The starting design was a nanobody that lay against a largely helical surface of its target, a lipoprotein. Its CDR3 loop made much of the contact, with CDR1, CDR2 and part of the framework alongside.

Target sequence: MKGKILLLLLLMAGCVNATPPSKLNTCAAWMETYQQFHPDDKDTSILLSDFEGELKRLDLFSVDQIENALDLPMMLTAADNSPQTKKDLMYCRGIAQDFVGVSK

Starting nanobody: QVQLVESGGGLVQAGGSLRLSCAASGFTSSGYTMNWFRRAPGKEREFVAAISPKGDRTFYTDSVQGRFTISRDHAKNTVSLQMNSLRPEDTAVYYCAAMRFRGLKLISYWGQGTRVTVSA

A model of the two together, with the target as the first chain:
């Protein structure tokens, strides 16, 4: 179950065509949490701004998904500093690359 | 005014049990995810356990799964951590934390911690 975070996100978003917005909202919540626990990591403040901007640009902000984010095992790694924390950060960086390059 | 106070820490032999408690005051914890974190000597803080606002979902780090049980009592505004089959590696200061989102903003409150020492 723990090593299925990517699968869990897809399953929680529903079918393959369901909700790319859930990835954006989940990573925004994760990055906000991460920044609170890692205030000296200035690179992640830029990454958080990227997710916030994309959610605003597409009008995809979901209060429900944000408020429920802390119920996901992935979200709790943001408050940690473990190998899994680094994997989850790299996952959200990968998501951002998909839209930062597109929004040029 | 907002305060989280941990209690129940102490010295225990390996294989023993302890029950930690966290009392919230100055706010109603029922809307918050309640968490336990720990910091071992010379290590960074790590997540231990979490319980959802309703109390119907729980999450544990792998190293404590099956040994620790988080629970909450909305009427007493408390959260507890039952720690069984303790090992020397569980030695740490244990922190209670309350977390929720308001919009995209994470609101968190933290206790000062309670010391748990597990002797061989």
């Amino acid at each position: 179950m723990k090593g299925k975070i990517l699968l869990l996100l897809l399953l929680m978003a529903g079918c393959v065509n369901a909700t790319p917005p859930s990835k954006l909202n989940t990573c925004a919540a994760w990055m906000e949490t991460y920044q609170q626990f890692h205030p000296d990591d200035k690179d992640t403040s830029i990454l958080l701004s990227d997710f916030e901007g994309e959610l605003k640009r597409l009008d995809l902000f979901s209060v429900d998904q944000i408020e429920n984010a802390l119920d996901l095992p992935m979200m709790l790694t943001a408050a940690d500093n473990s190998p899994q924390t680094k994997k989850d950060l790299m996952y959200c960086r990968g998501i951002a690359q998909d839209f930062v390059g597109v929004s040029k | 005014q907002v305060q989280l106070v941990e209690s129940g820490g102490g010295l225990v032999q390996a294989g023993g049990s302890l029950r930690l408690s966290c009392a919230a005051s100055g706010f109603t914890s029922s809307g918050y995810t309640m968490n336990w974190f720990r910091r071992a000597p010379g290590k960074e803080r790590e997540f231990v356990a979490a319980i959802s606002p309703k109390g119907d979902r729980t999450f544990y780090t792998d190293s404590v799964q099956g040994r620790f049980t988080i629970s909450r009592d909305h009427a007493k505004n408390t959260v507890s951590l039952q720690m069984n089959s303790l090992r020397p590696e569980d030695t740490a200061v244990y922190y209670c934390a309350a977390m929720r989102f308001r919009g995209l903003k994470l609101i968190s409150y933290w206790g000062q911690g309670t010391r748990v020492t597990v002797s061989a």

In sequential numbering along each chain, the binder's Phe101 and Leu104 met the target around Ile66, while the backbone of binder Leu106 hydrogen-bonded to target Glu32 and Gln36. CDR2 faced target Asp71, Pro73 and Leu76. All structures, and all gains or losses in binding, were computed rather than measured.

The first step mutated glycine 31 to threonine in CDR1 and serine 108 to threonine in CDR3, and the predicted interaction gained strength over the starting design. Thr108 preserved a hydrogen bond to target Gln36, Thr31 found no stable partner, and framework Phe37 came against the target's own Phe37. Neither mutation could be credited alone, and both were kept.

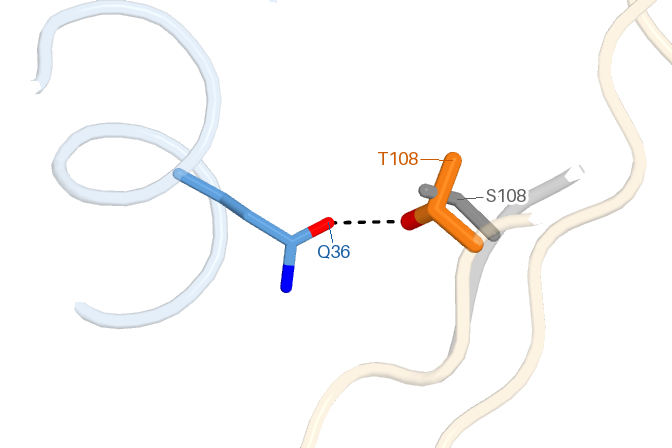
Serine 108 to threonine beside target Gln36, with the old side chain gray, the new one orange and the target blue. Dashes in these pictures mark polar contacts in a single prediction; only those that persist from model to model count as bonds in the text.

Methionine 99 to valine, in CDR3, was classed as sharply reducing predicted affinity. Methionine had rested on target Phe37 and Leu70, and the variant could not be placed reliably. A short, branched side chain probably lacked the reach for this hydrophobic patch.

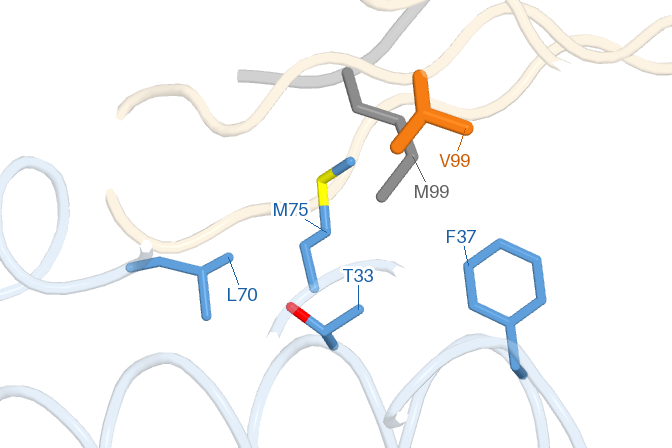
Methionine 99 to valine, with target Thr33, Phe37, Leu70 and Met75.

Serine 52 to asparagine and phenylalanine 59 to asparagine in CDR2, with arginine 102 to serine in CDR3, gave a better predicted binder than the best design so far. Asn52 and Arg57 settled against target Asp71. Asn59 gave up the ring's contact with target Pro73 but hydrogen-bonded to the Asp71 backbone, while position 102 lost only a glancing contact with target Glu67. Amides may suit this partly polar edge. All three mutations were carried forward.

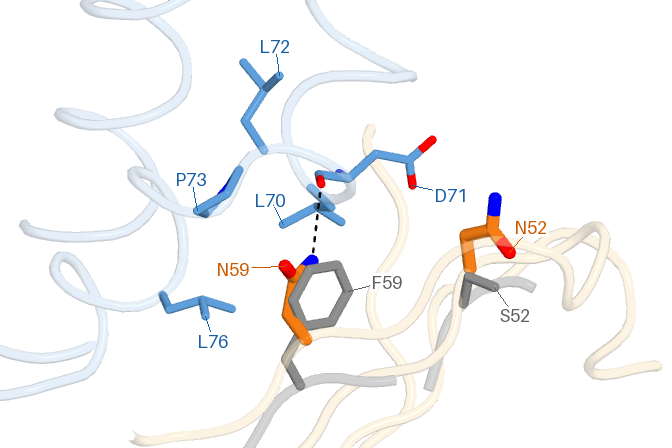
Phenylalanine 59 and serine 52, each to asparagine, with target Asp71, Pro73 and Leu76.

With arginine 100 to tyrosine, in CDR3, the modelled interaction grew stronger, and the mutation was kept. Both residues merely grazed target Leu70, so direct contact did not explain the gain. Elsewhere, binder Thr31 reached target Glu67, binder Phe47 moved from target Leu76 to Ala79 and Asp80, and binder Arg57 and Asn59 let go of Asp71.

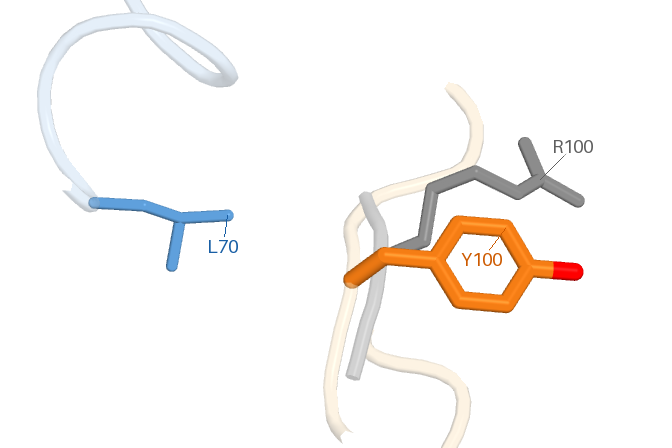
Arginine 100 to tyrosine, with target Leu70.

Threonine 58 to phenylalanine, in CDR2, was computed to be affinity-neutral and was not adopted. Binder Thr33 gained contact with target Leu76, but the new ring, like the threonine, only brushed that residue.

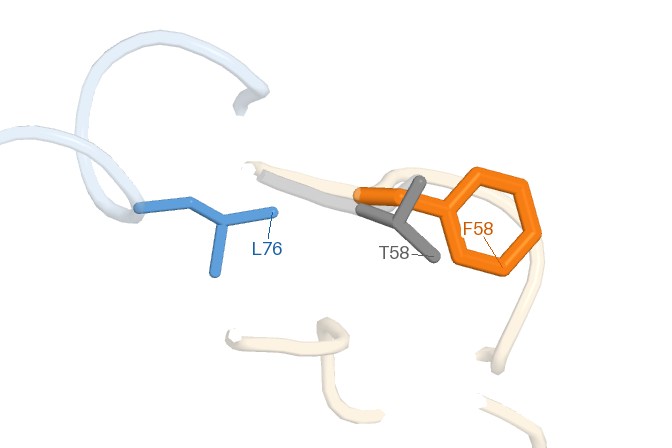
Threonine 58 to phenylalanine, with target Leu76.

Proline 53 to arginine, arginine 57 to tyrosine and glycine 103 to serine made a far worse predicted binder. Arg53 formed a salt bridge with target Asp71 and a hydrogen bond to the Glu67 backbone, and Tyr57 stayed on target Pro73. However, binder Asn52 and Lys54 lost contacts with Asp71, and position 103 lost its faint ones. The proline or glycine may have supported a loop shape worth more than the new bonds.

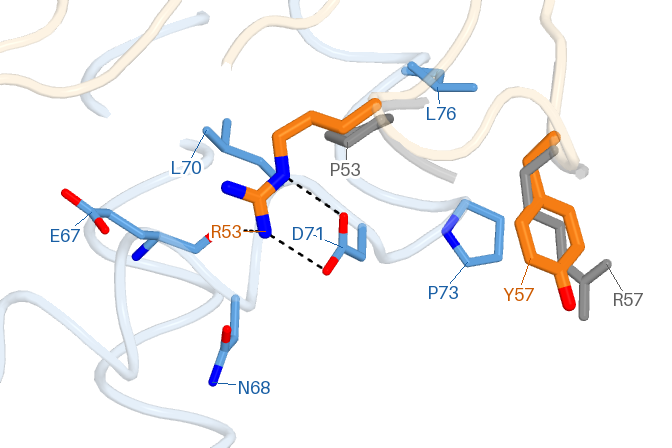
Proline 53 to arginine and arginine 57 to tyrosine, with target Glu67, Asp71 and Pro73.

The next step combined threonine 33 to valine, leucine 106 to arginine and threonine 108 to lysine, and the predicted interaction weakened greatly. No dependable complex emerged. Binder Thr33 had touched target Leu70, while Leu106 and Thr108 had held the helix bearing Gln36, where long cationic side chains may have fitted poorly.

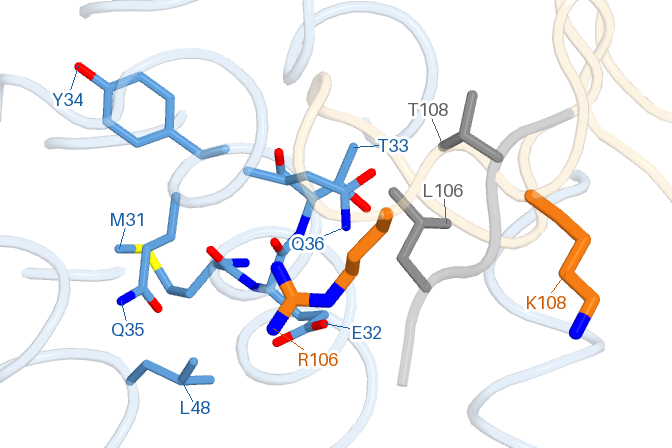
Leucine 106 to arginine and threonine 108 to lysine, laid onto the earlier pose, with target Glu32, Thr33 and Gln36.

Threonine 31 to aspartate, asparagine 52 to leucine and asparagine 59 to phenylalanine were together predicted to be strongly affinity-reducing, and the binding geometry became uncertain. In the best design so far, Asn52 hydrogen-bonded to the backbone of target Asp71, and Asn59 to target Asp80 and the Leu76 backbone. Hydrocarbon side chains cannot make such bonds, and Asp31 may also have repelled target Glu67.

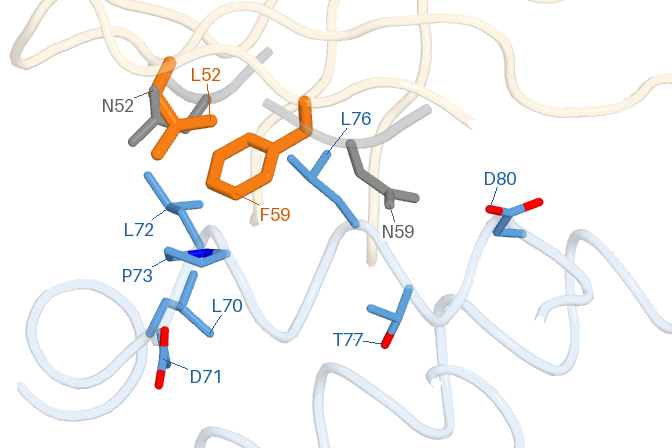
Asparagine 59 to phenylalanine and asparagine 52 to leucine, with target Asp71, Leu76 and Asp80.

The leucine 106 to phenylalanine variant was expected to bind far worse than the best design so far. Leucine had fitted against target Glu32, Thr33 and Gln36, whereas the variant found no convincing placement. The rigid ring may have kept the CDR3 backbone from its hydrogen-bonding partners.

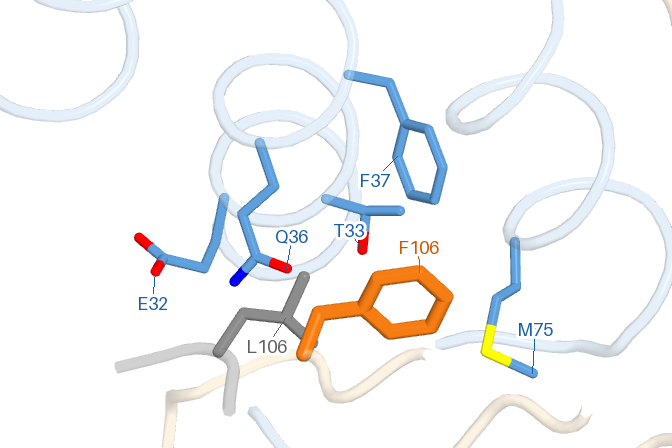
Leucine 106 to phenylalanine, with target Glu32, Thr33 and Gln36.

With asparagine 52 to lysine and asparagine 59 to phenylalanine, the computed interaction lost much of its strength. Lys52 bonded to the backbone of target Leu70 instead of Asp71. Phe59 lay on target Pro73 and Leu76, but this nonpolar contact apparently did not repay the lost asparagine bonds.

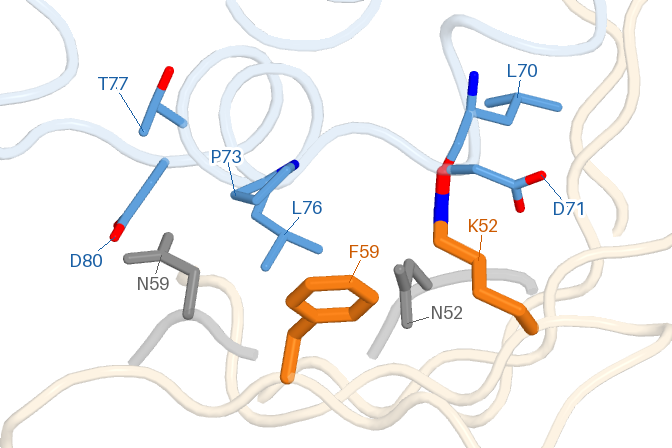
Asparagine 52 to lysine and asparagine 59 to phenylalanine, with target Leu70, Asp71 and Leu76.

The same pair plus lysine 105 to arginine, in CDR3, was classed as greatly lowering predicted affinity. Where Lys105 had hardly reached the target, Arg105 formed salt bridges with Glu32 and Glu52. These did not rescue the variant, which again lacked the asparagine hydrogen bonds.

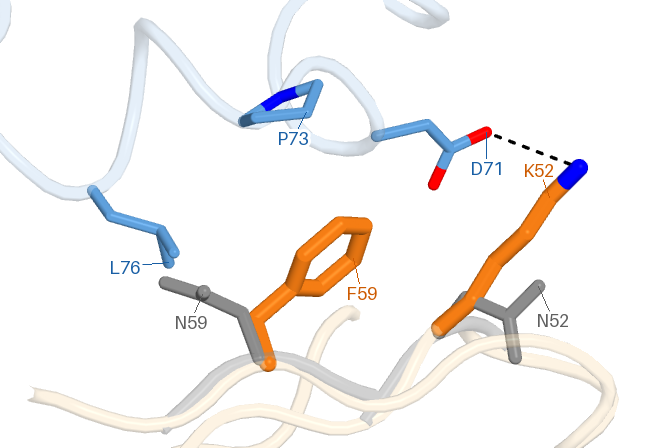
Asparagine 59 to phenylalanine and asparagine 52 to lysine, with the old binder laid onto the new pose beside target Asp71, Pro73 and Leu76.

Tyrosine 32 to leucine, phenylalanine 101 to tryptophan and threonine 108 to asparagine produced a much poorer predicted binder, with no trustworthy pose. Phe101 had nestled among target Ala29, Glu32, Ile66, Leu70 and Met75. Tryptophan may have been too large there, although the other mutations could have contributed.

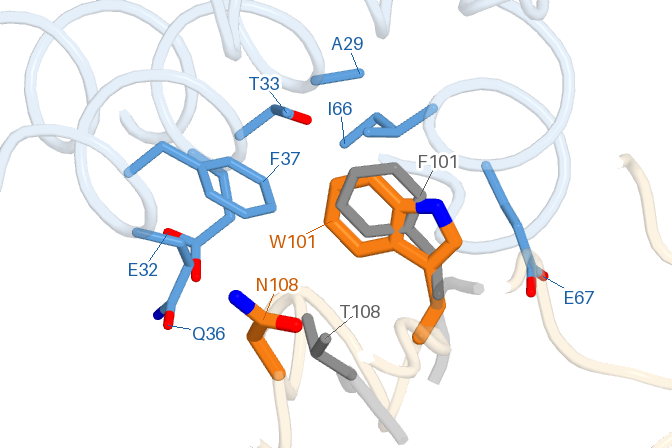
Phenylalanine 101 to tryptophan and threonine 108 to asparagine, with target Ala29, Gln36 and Ile66.

After isoleucine 51 to phenylalanine, asparagine 52 to leucine and leucine 104 to arginine, the modelled interaction was far weaker and its arrangement unresolved. Leu104 had contacted target Ala28, Glu52, Phe61 and Ile66. This mostly nonpolar site plausibly disfavored a charge, but the Asn52 amide was removed at the same time.

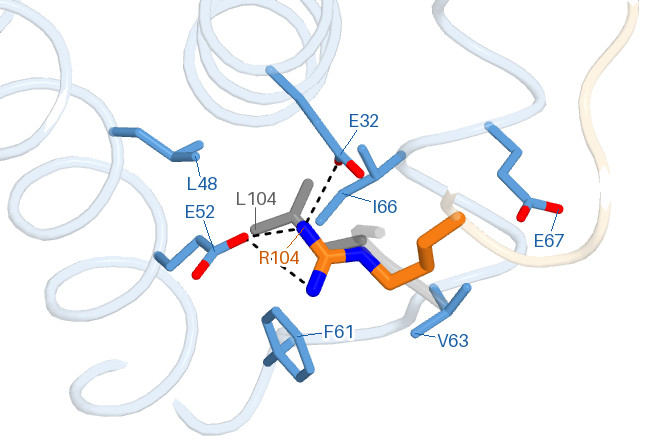
Leucine 104 to arginine, with target Glu52, Phe61 and Ile66.

Alanine 50 to threonine, phenylalanine 101 to leucine and lysine 105 to histidine were computed to be severely affinity-reducing. The variant had no well-defined position on the target. Threonine may have crowded target Leu76, where alanine had fitted, and leucine may have underfilled the space of the ring.

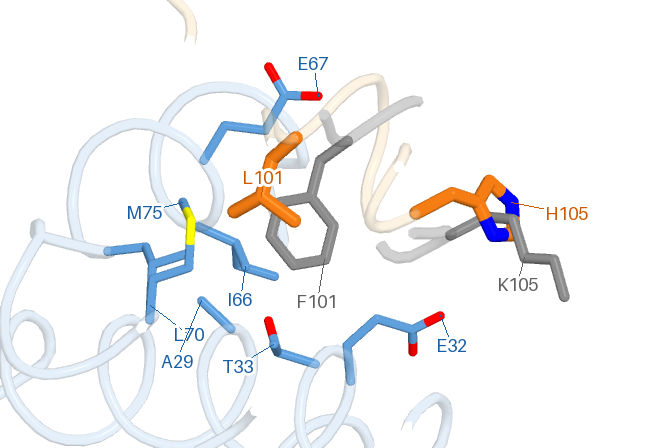
Phenylalanine 101 to leucine and lysine 105 to histidine, with target Glu32, Ile66 and Leu70.

Asparagine 52 to serine with arginine 57 to leucine gave about as good a predicted binder as the best design so far, which was retained. Leu57 still met target Pro73, and Ser52 touched target Leu76 without bonding to Asp71. That bond thus seemed dispensable, suggesting that the earlier paired losses arose from position 59 or from bulk at 52.

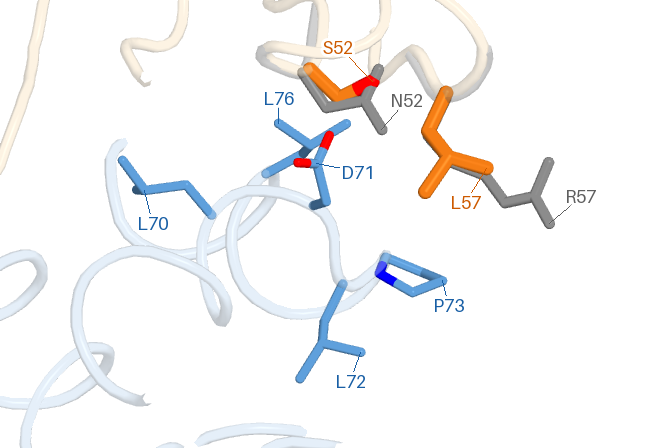
Asparagine 52 to serine and arginine 57 to leucine, with target Asp71, Pro73 and Leu76.

With phenylalanine 101 to leucine alone, the predicted interaction fell steeply in strength. Leucine touched target Ile66 and Glu67 but no longer reached Ala29, Glu32, Leu70 or Met75. Hydrophobicity alone appeared insufficient without the breadth of the ring to span the site.

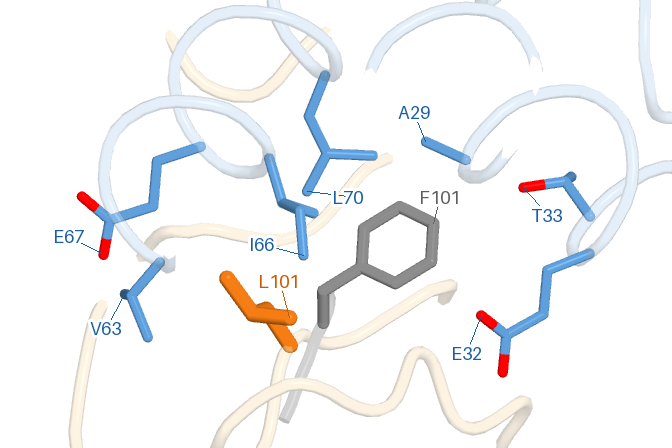
Phenylalanine 101 to leucine, with target Ala29, Ile66, Glu67 and Leu70.

Threonine 58 to serine was classed as neutral for predicted affinity and was not kept. Either side chain only skimmed target Leu76, consistent with a peripheral position indifferent to size.

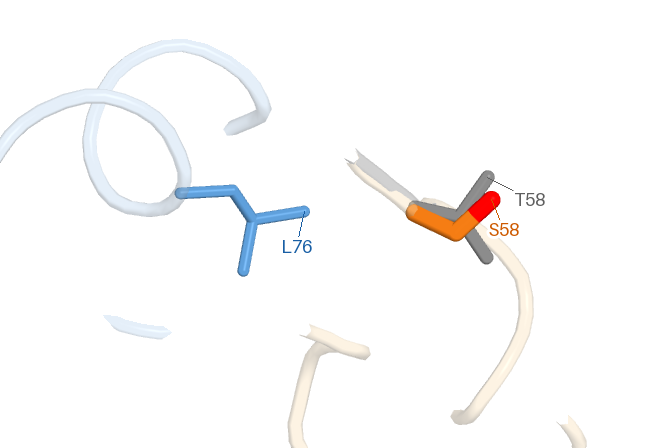
Threonine 58 to serine, with target Leu76.

Arginine 57 to glycine, threonine 58 to valine and phenylalanine 101 to tyrosine yielded a far worse modelled binder. Tyr101 hydrogen-bonded to target Thr33 and the Ala29 backbone but lost Glu32, Ile66 and Met75, as though the hydroxyl had displaced the ring. Val58 remained peripheral, but Gly57 lost target Pro73, so tyrosine could not be blamed alone.

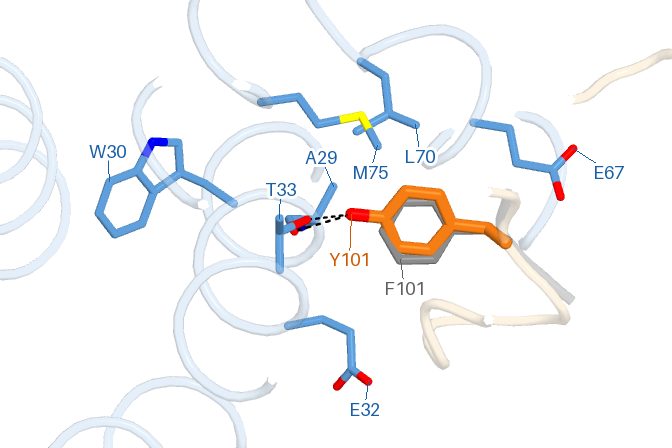
Phenylalanine 101 to tyrosine, with target Ala29, Thr33, Leu70 and Met75.

The best design overall came from the fourth step and was predicted to bind far better than the start. It carried Thr31, Asn52, Asn59, Tyr100, Ser102 and Thr108.

Final nanobody: QVQLVESGGGLVQAGGSLRLSCAASGFTSSTYTMNWFRRAPGKEREFVAAINPKGDRTNYTDSVQGRFTISRDHAKNTVSLQMNSLRPEDTAVYYCAAMYFSGLKLITYWGQGTRVTVSA

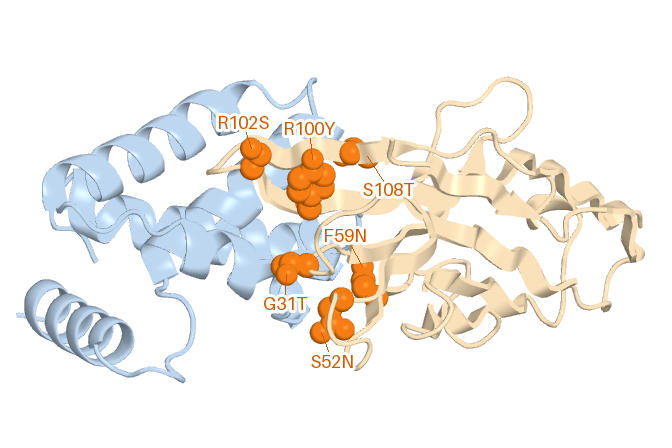
The whole final complex, with the target pale blue, the binder pale orange and the side chains that differ from the start as orange spheres.

Against this target, the predictions favored closely fitted hydrophobic residues in CDR3: a long methionine at 99 against target Phe37, phenylalanine at 101 between target Ala29 and Leu70, and leucine at 106, whose backbone bonded to target Glu32 and Gln36. Less directly, they supported leucine at 104 and a small hydroxyl side chain at 108. In CDR2 they favored compact polar residues facing the target from Asp71 to Asp80, with asparagine at 59 and asparagine or serine at 52, while position 58 tolerated variety. They argued against resizing the hydrophobic CDR3 residues, against bulky replacements at 52 and 59 together, and against adding salt bridges or hydrogen bonds at the expense of the existing fit.